# Editing a minibinder against a Serinicoccus TY-Chap protein

The target was the TY-Chap N-terminal domain-containing protein from Serinicoccus.

Target sequence, possibly a single domain: MDDIAWTRTREELTAEIGALGDDESLLLAEPDPPGAIGRYVQVSRLGDDLLCECVSAAYADLSPEQTAALQRAGWSDPDRQPRGATSENHVFWGRVEDAAASAAMLVAALQALGTGIPDDGWTWQRVR

Starting binder sequence: SREEAIEELRRALENSPDLEEAKRIAKVLVESYGDEGREVVREYIKKVGSIEVAKALFRYVGVNVSIAYLLRLNR

Predicted structure:
Amino acid sequence: MDDIAWTRTREELTAEIGALGDDESLLLAEPDPPGAIGRYVQVSRLGDDLLCECVSAAYADLSPEQTAALQRAGWSDPDRQPRGATSENHVFWGRVEDAAASAAMLVAALQALGTGIPDDGWTWQRVR
Amino acid sequence: SREEAIEELRRALENSPDLEEAKRIAKVLVESYGDEGREVVREYIKKVGSIEVAKALFRYVGVNVSIAYLLRLNR
Repeated sequence: MDDIAWTRTREELTAEIGALGDDESLLLAEPDPPGAIGRYVQVSRLGDDLLCECVSAAYADLSPEQTAALQRAGWSDPDRQPRGATSENHVFWGRVEDAAASAAMLVAALQALGTGIPDDGWTWQRVR
Repeated sequence: SREEAIEELRRALENSPDLEEAKRIAKVLVESYGDEGREVVREYIKKVGSIEVAKALFRYVGVNVSIAYLLRLNR
């Protein structure tokens, strides 16, 4: 069922986030469409903080409805980010000690974008 | 003029010999020119295409560039 598959994805993200070293990033991306950028989420460990990002209209073809759904799920828009972190993507700040909350936000982003369940075509990449 | 000053700093940033000089110039851009300065720094990071530089400048002056975008430049 879709709920079971999303629970598995959230659990995998929680585990991968828990394994991140300082300054490491995790990228989960769908394959690039021809001539375009596939949709993605990422999370970077910054000491005790997690900087979570979801692709925005600056990089991918997102509808206004998708952007609004991200806002309703709690993702910050690029125009309204805290002074100390300026990004062209949607962001959410999490805590390393609460990796499951950040994983849930990443799943919520994929659901808001309507990507469907990550499968074998998707890239899971760690970057140091 | 403001525009001439920003252009001079953009060129200095692009010609910086190392990361420490790039950090110093990026700090001047952000502190003196706000959003216009941040845009110059962002363009520099995208042009260099280095994740190491992107992480360092994010830590130093708060300008974040998508890691996924940078990886795509190198694929």

All structures and binding effects here were predicted from computer-generated interfaces, and none was measured.

1. The first round paired Arg59Gln with Arg75Lys in the binder, and predicted binding became much weaker. Arg59, in helix 4, had formed a salt bridge with target Asp23, while the terminal Arg75 only grazed target Gln125. The variant could not be placed reliably. Losing the charge at 59 was a plausible cause, though the edits were not separated. The starting design remained the parent sequence, the base for further edits.

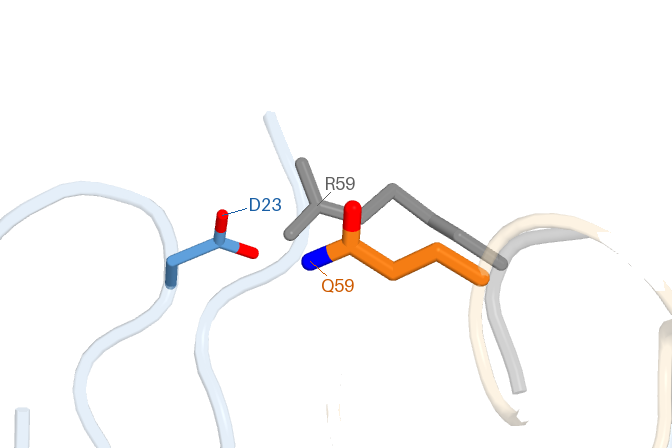
Arg59Gln overlaid on the parent's pose, with the old side chain gray, the new one orange and target Asp23 blue. Only one of the repeated predictions is pictured each time, with dashes for its possible hydrogen bonds; the description keeps to bonds found in a majority of the models.

2. Predicted binding strength for the Arg38Asn and Asn64Ile variant was far lower than for the parent sequence. Binder position 38, in helix 3, still rested against target Thr86. In the binder's loop, Ile64 kept a backbone hydrogen bond to target Thr86 and met target Leu51, but lacked asparagine's hydrogen bonds to target Glu53 and Ser87, probably a poor trade.

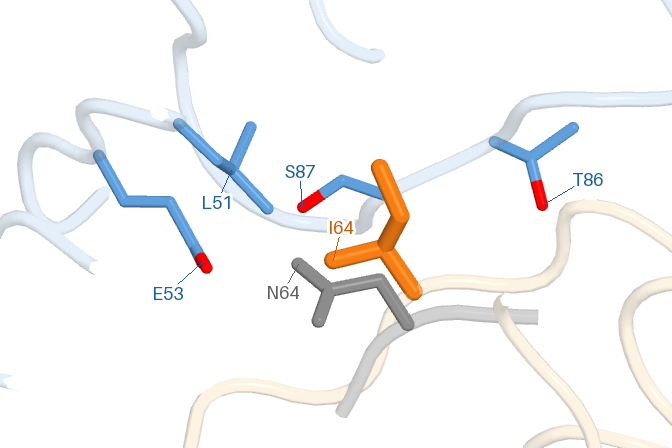
Asn64Ile among target Leu51, Glu53, Thr86 and Ser87.

3. With Arg42Met, the modelled complex seemed far more loosely bound. The binder's Arg42 had reached from helix 3 to lie against target Glu88, and the variant had no dependable placement. Methionine is long and flexible but neutral, suggesting that positive charge mattered beside this glutamate.

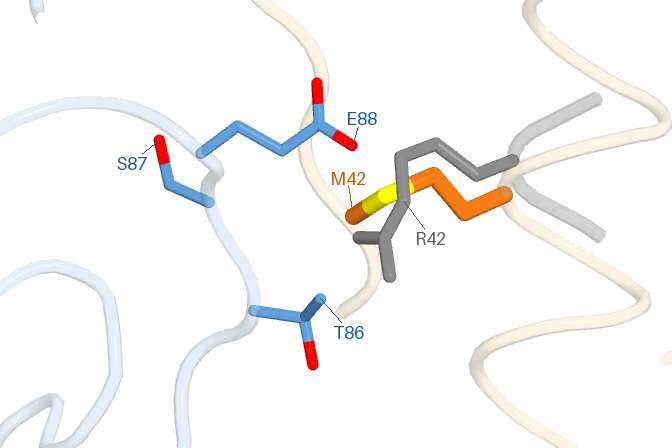
Arg42Met near target Thr86, Ser87 and Glu88.

4. Arg38Leu made essentially no difference to predicted binding and was not kept. Leucine leaned on target Thr86 as arginine had, so that contact apparently needed no charge. Elsewhere, binder Arg42 and Arg75 gained salt bridges to target Glu88 and Asp32, respectively, without a net benefit.

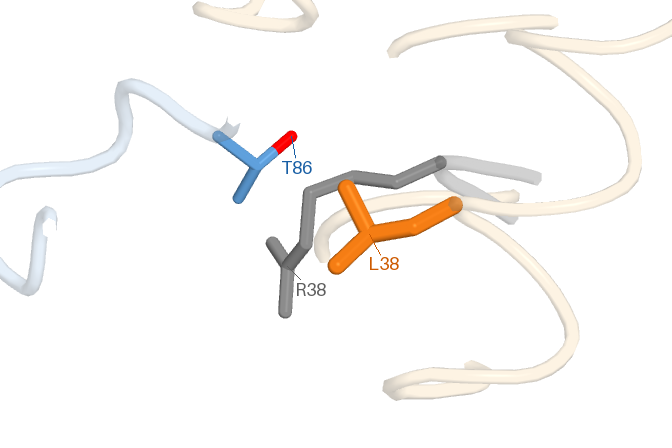
Arg38Leu beside target Thr86.

5. Computed binding strength for the Arg38His and Phe58Trp variant was lower than for the parent sequence. His38 still touched target Thr86. In helix 4, Trp58 retained phenylalanine's packing against target Leu46 and Leu51 and also reached target Ser44. The larger ring may have fitted less comfortably, but the contacts did not explain the decline.

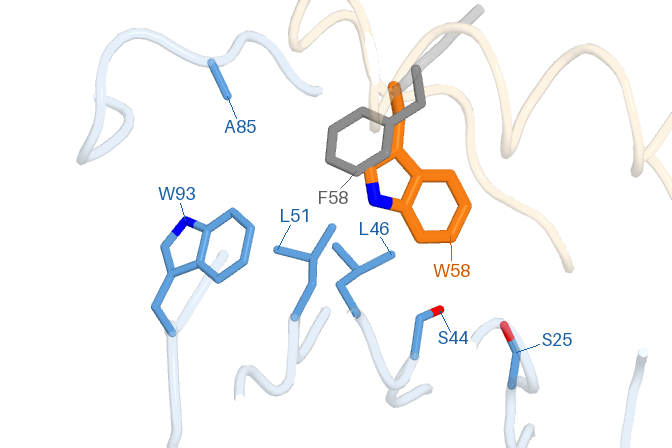
Phe58Trp with target residues including Ser44, Leu46, Leu51 and Trp93.

6. With Ala68Lys and Arg72Tyr, both in helix 5, the complex was predicted to be more tightly bound. Lys68 kept alanine's contacts with target Leu27 and Tyr40, adding packing against target Ala29, a salt bridge to target Asp32 and a hydrogen bond from its own backbone to target Gln42. Tyr72 gave up arginine's bridge to that aspartate, but lay against the target's Asp32, Ala36 and Ile37 and hydrogen-bonded to the target backbone at Gly35 and Ala36. Lysine seemingly took over the charge pairing while tyrosine fitted the loop. Both edits entered the parent sequence.

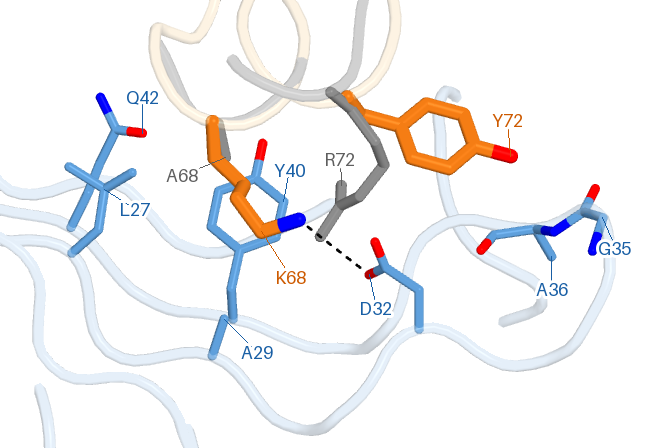
Ala68Lys and Arg72Tyr with target Leu27, Ala29, Asp32, Gly35, Ala36, Tyr40 and Gln42.

7. Lys55Val and Tyr72Glu made predicted binding much weaker. In helix 4, Lys55 had hydrogen-bonded to the backbone of target Asp23, whereas the shorter valine found no lasting contact. Glu72 lost tyrosine's hold on the target loop and brought a negative charge close to target Asp32. Both the lost contacts and the repulsion could have contributed.

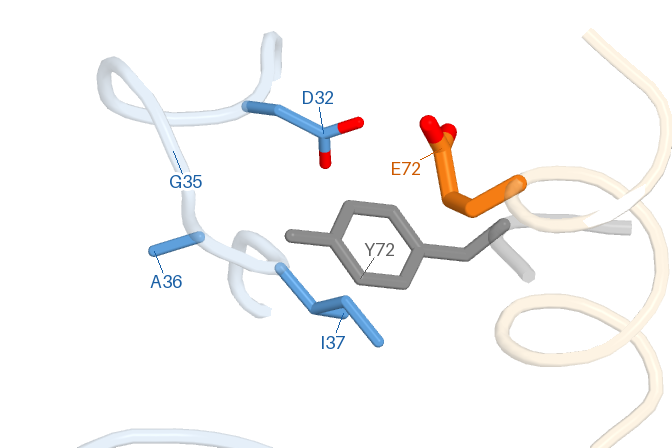
Tyr72Glu beside target Asp32, Gly35, Ala36 and Ile37.

8. Expected binding strength for the Asn64His and Leu71Asn variant fell far below that of the parent sequence. His64 hydrogen-bonded to target Gln42 and Glu53 but let go of target Ser87. In helix 5, Asn71 replaced glancing contacts with a hydrogen bond to target Gln125. Elsewhere, binder Arg42 lost its salt bridge to target Glu88, and binder Gly62 its backbone bond to target Thr86. This rearrangement may have outweighed the new bonds.

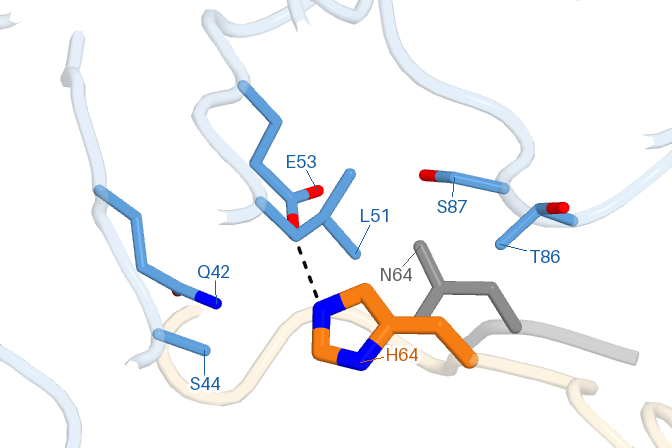
Asn64His with target residues including Gln42, Glu53, Thr86 and Ser87.

9. With Tyr69Leu, the modelled complex seemed more tightly bound. This helix 5 tyrosine had touched target Ile37 and Tyr59, and leucine kept only the latter contact. However, new packing appeared between binder Lys46 and target Tyr59, binder Ser66 and target Tyr40, and binder Lys68 and target Ile37. The smaller side chain perhaps let its neighbours settle closer. The edit joined the parent sequence.

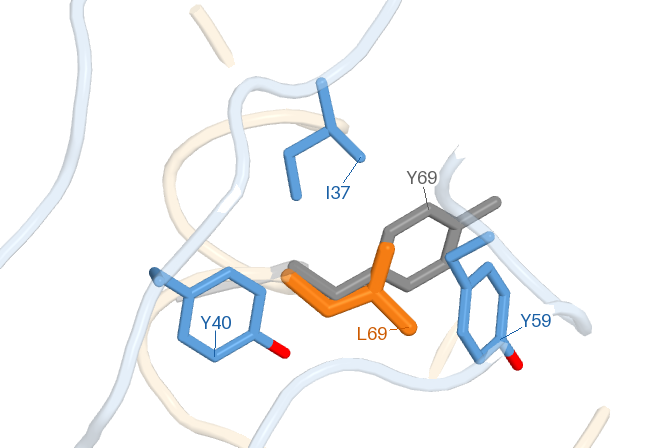
Tyr69Leu near target Ile37, Tyr40 and Tyr59.

10. Arg42Met, tried on the updated parent sequence, made computed binding much weaker. By now Arg42 had a salt bridge to target Glu88 and a hydrogen bond to the backbone of target Ala85. Methionine's side chain could supply neither, which probably explained why, as in round 3, no convincing complex emerged.

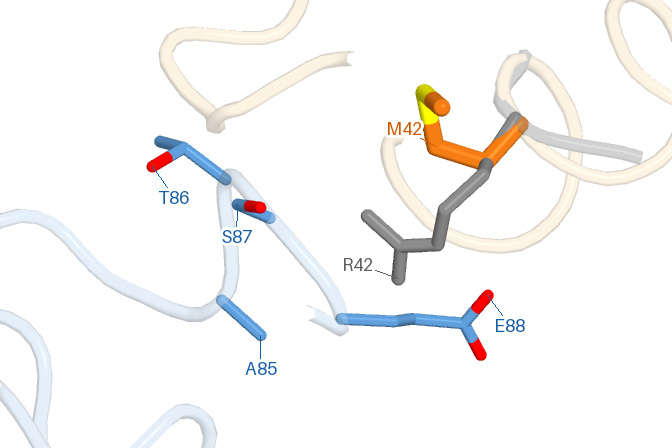
Arg42Met overlaid on the parent's pose, with target Ala85, Thr86, Ser87 and Glu88.

11. Predicted binding strength for the Val63Ala and Leu69Ile variant was far lower than for the parent sequence. The binder's loop residue Val63 had only brushed target Thr86, and its Leu69 had rested on target Tyr59. The variant's placement was too uncertain to read contacts from. Alanine may have loosened the loop, or isoleucine's branching near the backbone may have suited helix 5 poorly.

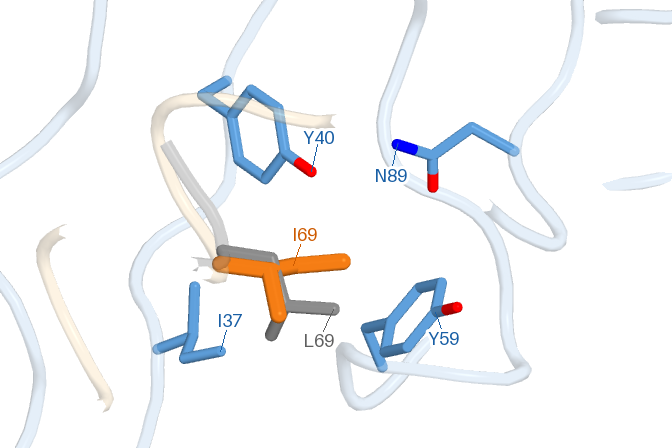
Leu69Ile with target Ile37, Tyr40, Tyr59 and Asn89.

12. With Lys55Leu and Asn64Ile, the complex was predicted to be far more loosely bound. Leu55 still touched target Asp23, but without lysine's salt bridge and hydrogen bond. Ile64 lay against the target's Leu51 and its loop from Ala85 to Ser87, again forfeiting hydrogen bonds to target Glu53 and Ser87. Nonpolar packing apparently could not replace these polar interactions.

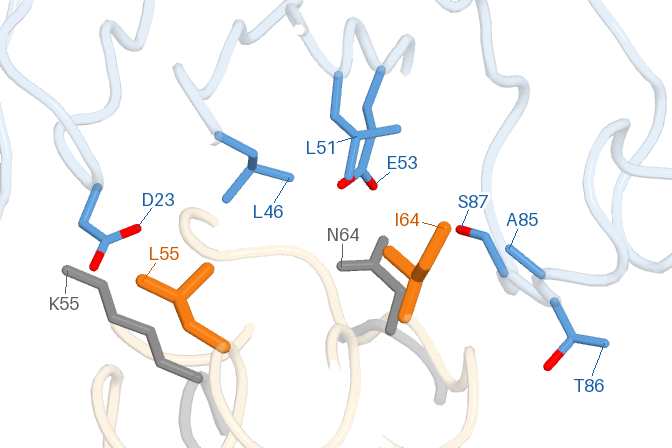
Asn64Ile and Lys55Leu with target residues including Asp23, Leu51, Glu53 and Ser87.

13. Lys68Arg and Tyr72Arg made modelled binding much weaker. Both arginines formed salt bridges with target Asp32, but position 68 lost touch with target Ile37, and position 72 lost its bond to the backbone of target Gly35. Binder Lys46, Phe58 and Ser66 also shed some packing. Extra positive charge around the aspartate seemed a poor substitute for a close fit.

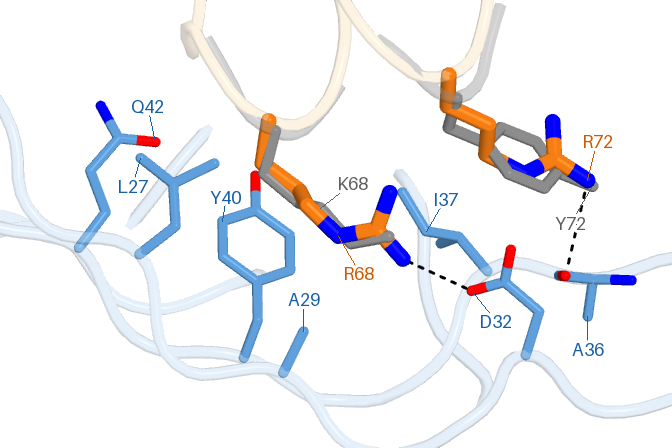
Lys68Arg and Tyr72Arg with target residues including Asp32, Ala36, Ile37 and Tyr40.

14. Computed binding strength for the Lys46Gln variant was lower than for the parent sequence. From helix 3, glutamine preserved the hydrogen bond to target Tyr59, but lost the packing against it and the salt bridge to target Glu88. This suggested that lysine's charge and reach added something beyond hydrogen bonding.

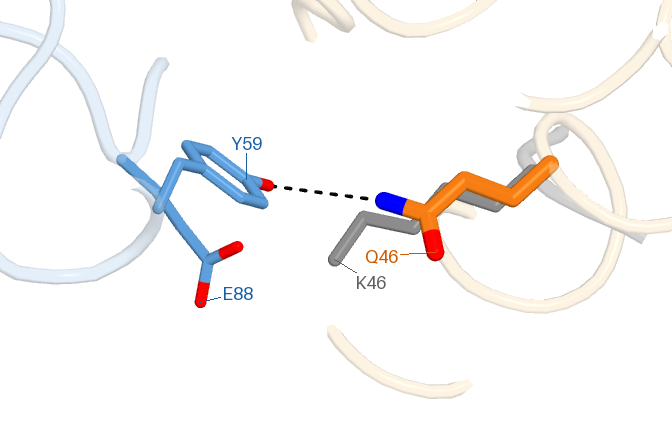
Lys46Gln beside target Tyr59 and Glu88.

15. With Val40Ala, the modelled complex seemed about as tightly bound as before. Neither side chain at this helix 3 position made a persistent contact with the target, which probably explained the tolerance. The parent sequence kept valine.

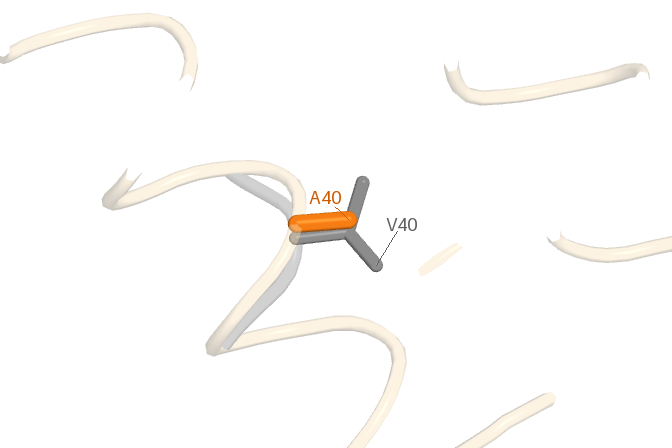
Val40Ala, with no target residue close enough to be drawn.

16. Arg59Lys left predicted binding about the same and was not adopted. Lysine maintained the salt bridge to target Asp23, although binder Lys55 lost its own bridge to that residue. Taken with round 1, this suggested that position 59 needed a positive charge more than arginine's particular shape.

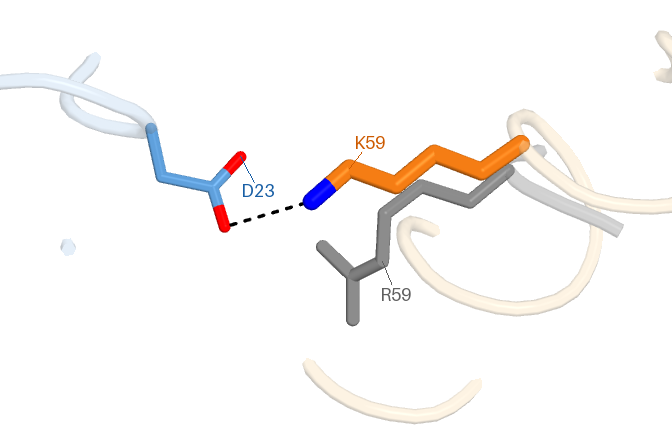
Arg59Lys beside target Asp23.

17. Expected binding strength for the Asp35Ala variant was roughly level with the parent sequence. The edit removed a hydrogen bond from helix 3 to the backbone of target Ala85, so that bond apparently contributed little. Aspartate stayed.

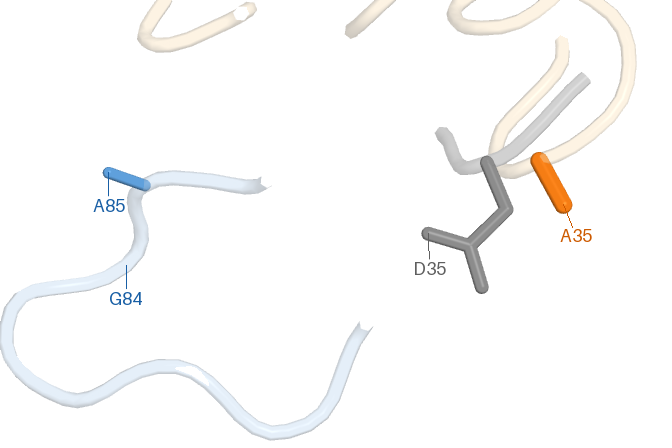
Asp35Ala near target Gly84 and Ala85.

18. With Asn64His alone, the complex was predicted to be more loosely bound. Histidine kept the hydrogen bonds to target Glu53 and the backbone of target Thr86, and added packing against target Leu51 and Glu53. It still touched target Ser87 but no longer hydrogen-bonded to it. The bulkier ring seemed to reproduce only part of asparagine's geometry.

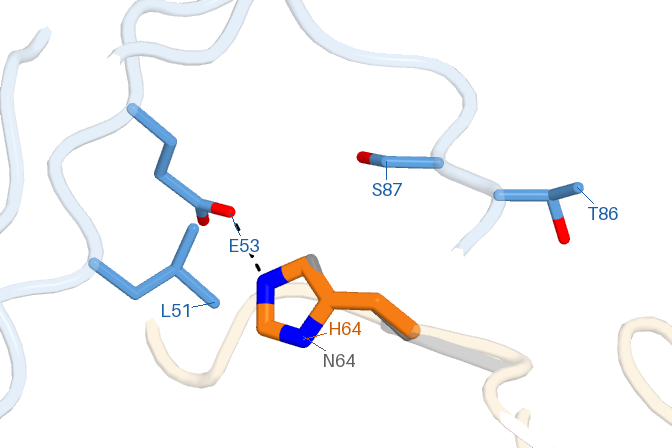
Asn64His among target Leu51, Glu53, Thr86 and Ser87.

19. Asn64Asp made predicted binding much weaker, leaving no trustworthy placement on the target. Aspartate is about the size of asparagine, but trades a hydrogen bond donor for a negative charge. Next to target Glu53, that probably turned an attraction into a repulsion.

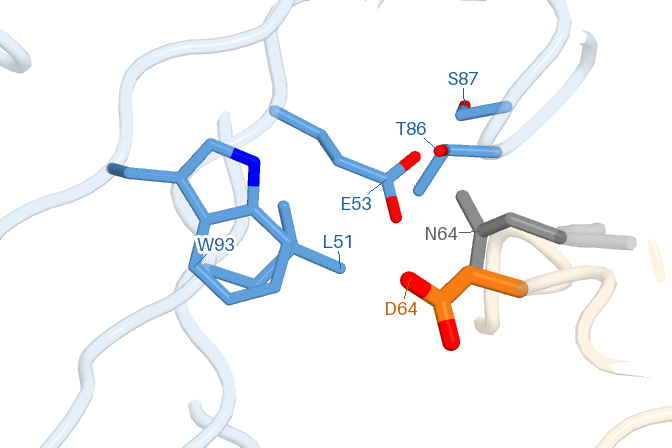
Asn64Asp with target Leu51, Glu53, Thr86, Ser87 and Trp93.

The best design overall came from round 9. It carried Ala68Lys, Tyr69Leu and Arg72Tyr, all in helix 5, and had a confidently modelled interface with far better predicted binding than the start.

Final binder sequence: SREEAIEELRRALENSPDLEEAKRIAKVLVESYGDEGREVVREYIKKVGSIEVAKALFRYVGVNVSIKLLLYLNR

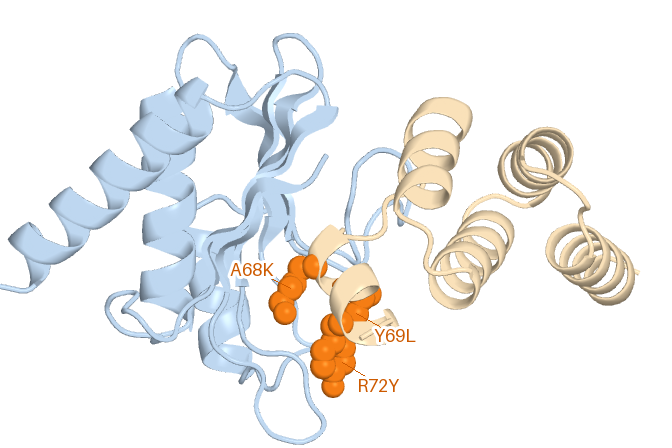
The final complex, with the target pale blue, the binder pale orange and the side chains that differ from the start as orange spheres.

Against this target, the predictions favored positive side chains facing its acidic residues: binder Arg42 and Lys46 at target Glu88, binder Lys55 and either arginine or lysine at 59 near target Asp23, and binder Lys68 at target Asp32. In the binder's loop they preferred the small, neutral Asn64, hydrogen-bonded to target Glu53 and Ser87.

For packing, the favored design placed binder Phe58 against target Leu46, Leu51 and Trp93, and the unedited binder Ile67 against target Leu27 and Val127. Leucine was preferred to tyrosine at binder position 69, beside target Tyr59. Binder Tyr72, introduced together with Lys68, offered both a ring and hydrogen bonding to the target loop from Asp32 to Ile37. Binder positions 35, 38 and 40 each tolerated a nonpolar replacement without gaining from it.

The predictions argued most directly against removing the binder's charge at 42 or 46, and against histidine or aspartate at 64. Paired edits gave less certain warnings about nonpolar residues at 55 or 64, a neutral residue at 59, tryptophan at 58, isoleucine at 69, glutamate at 72, and arginines at both 68 and 72.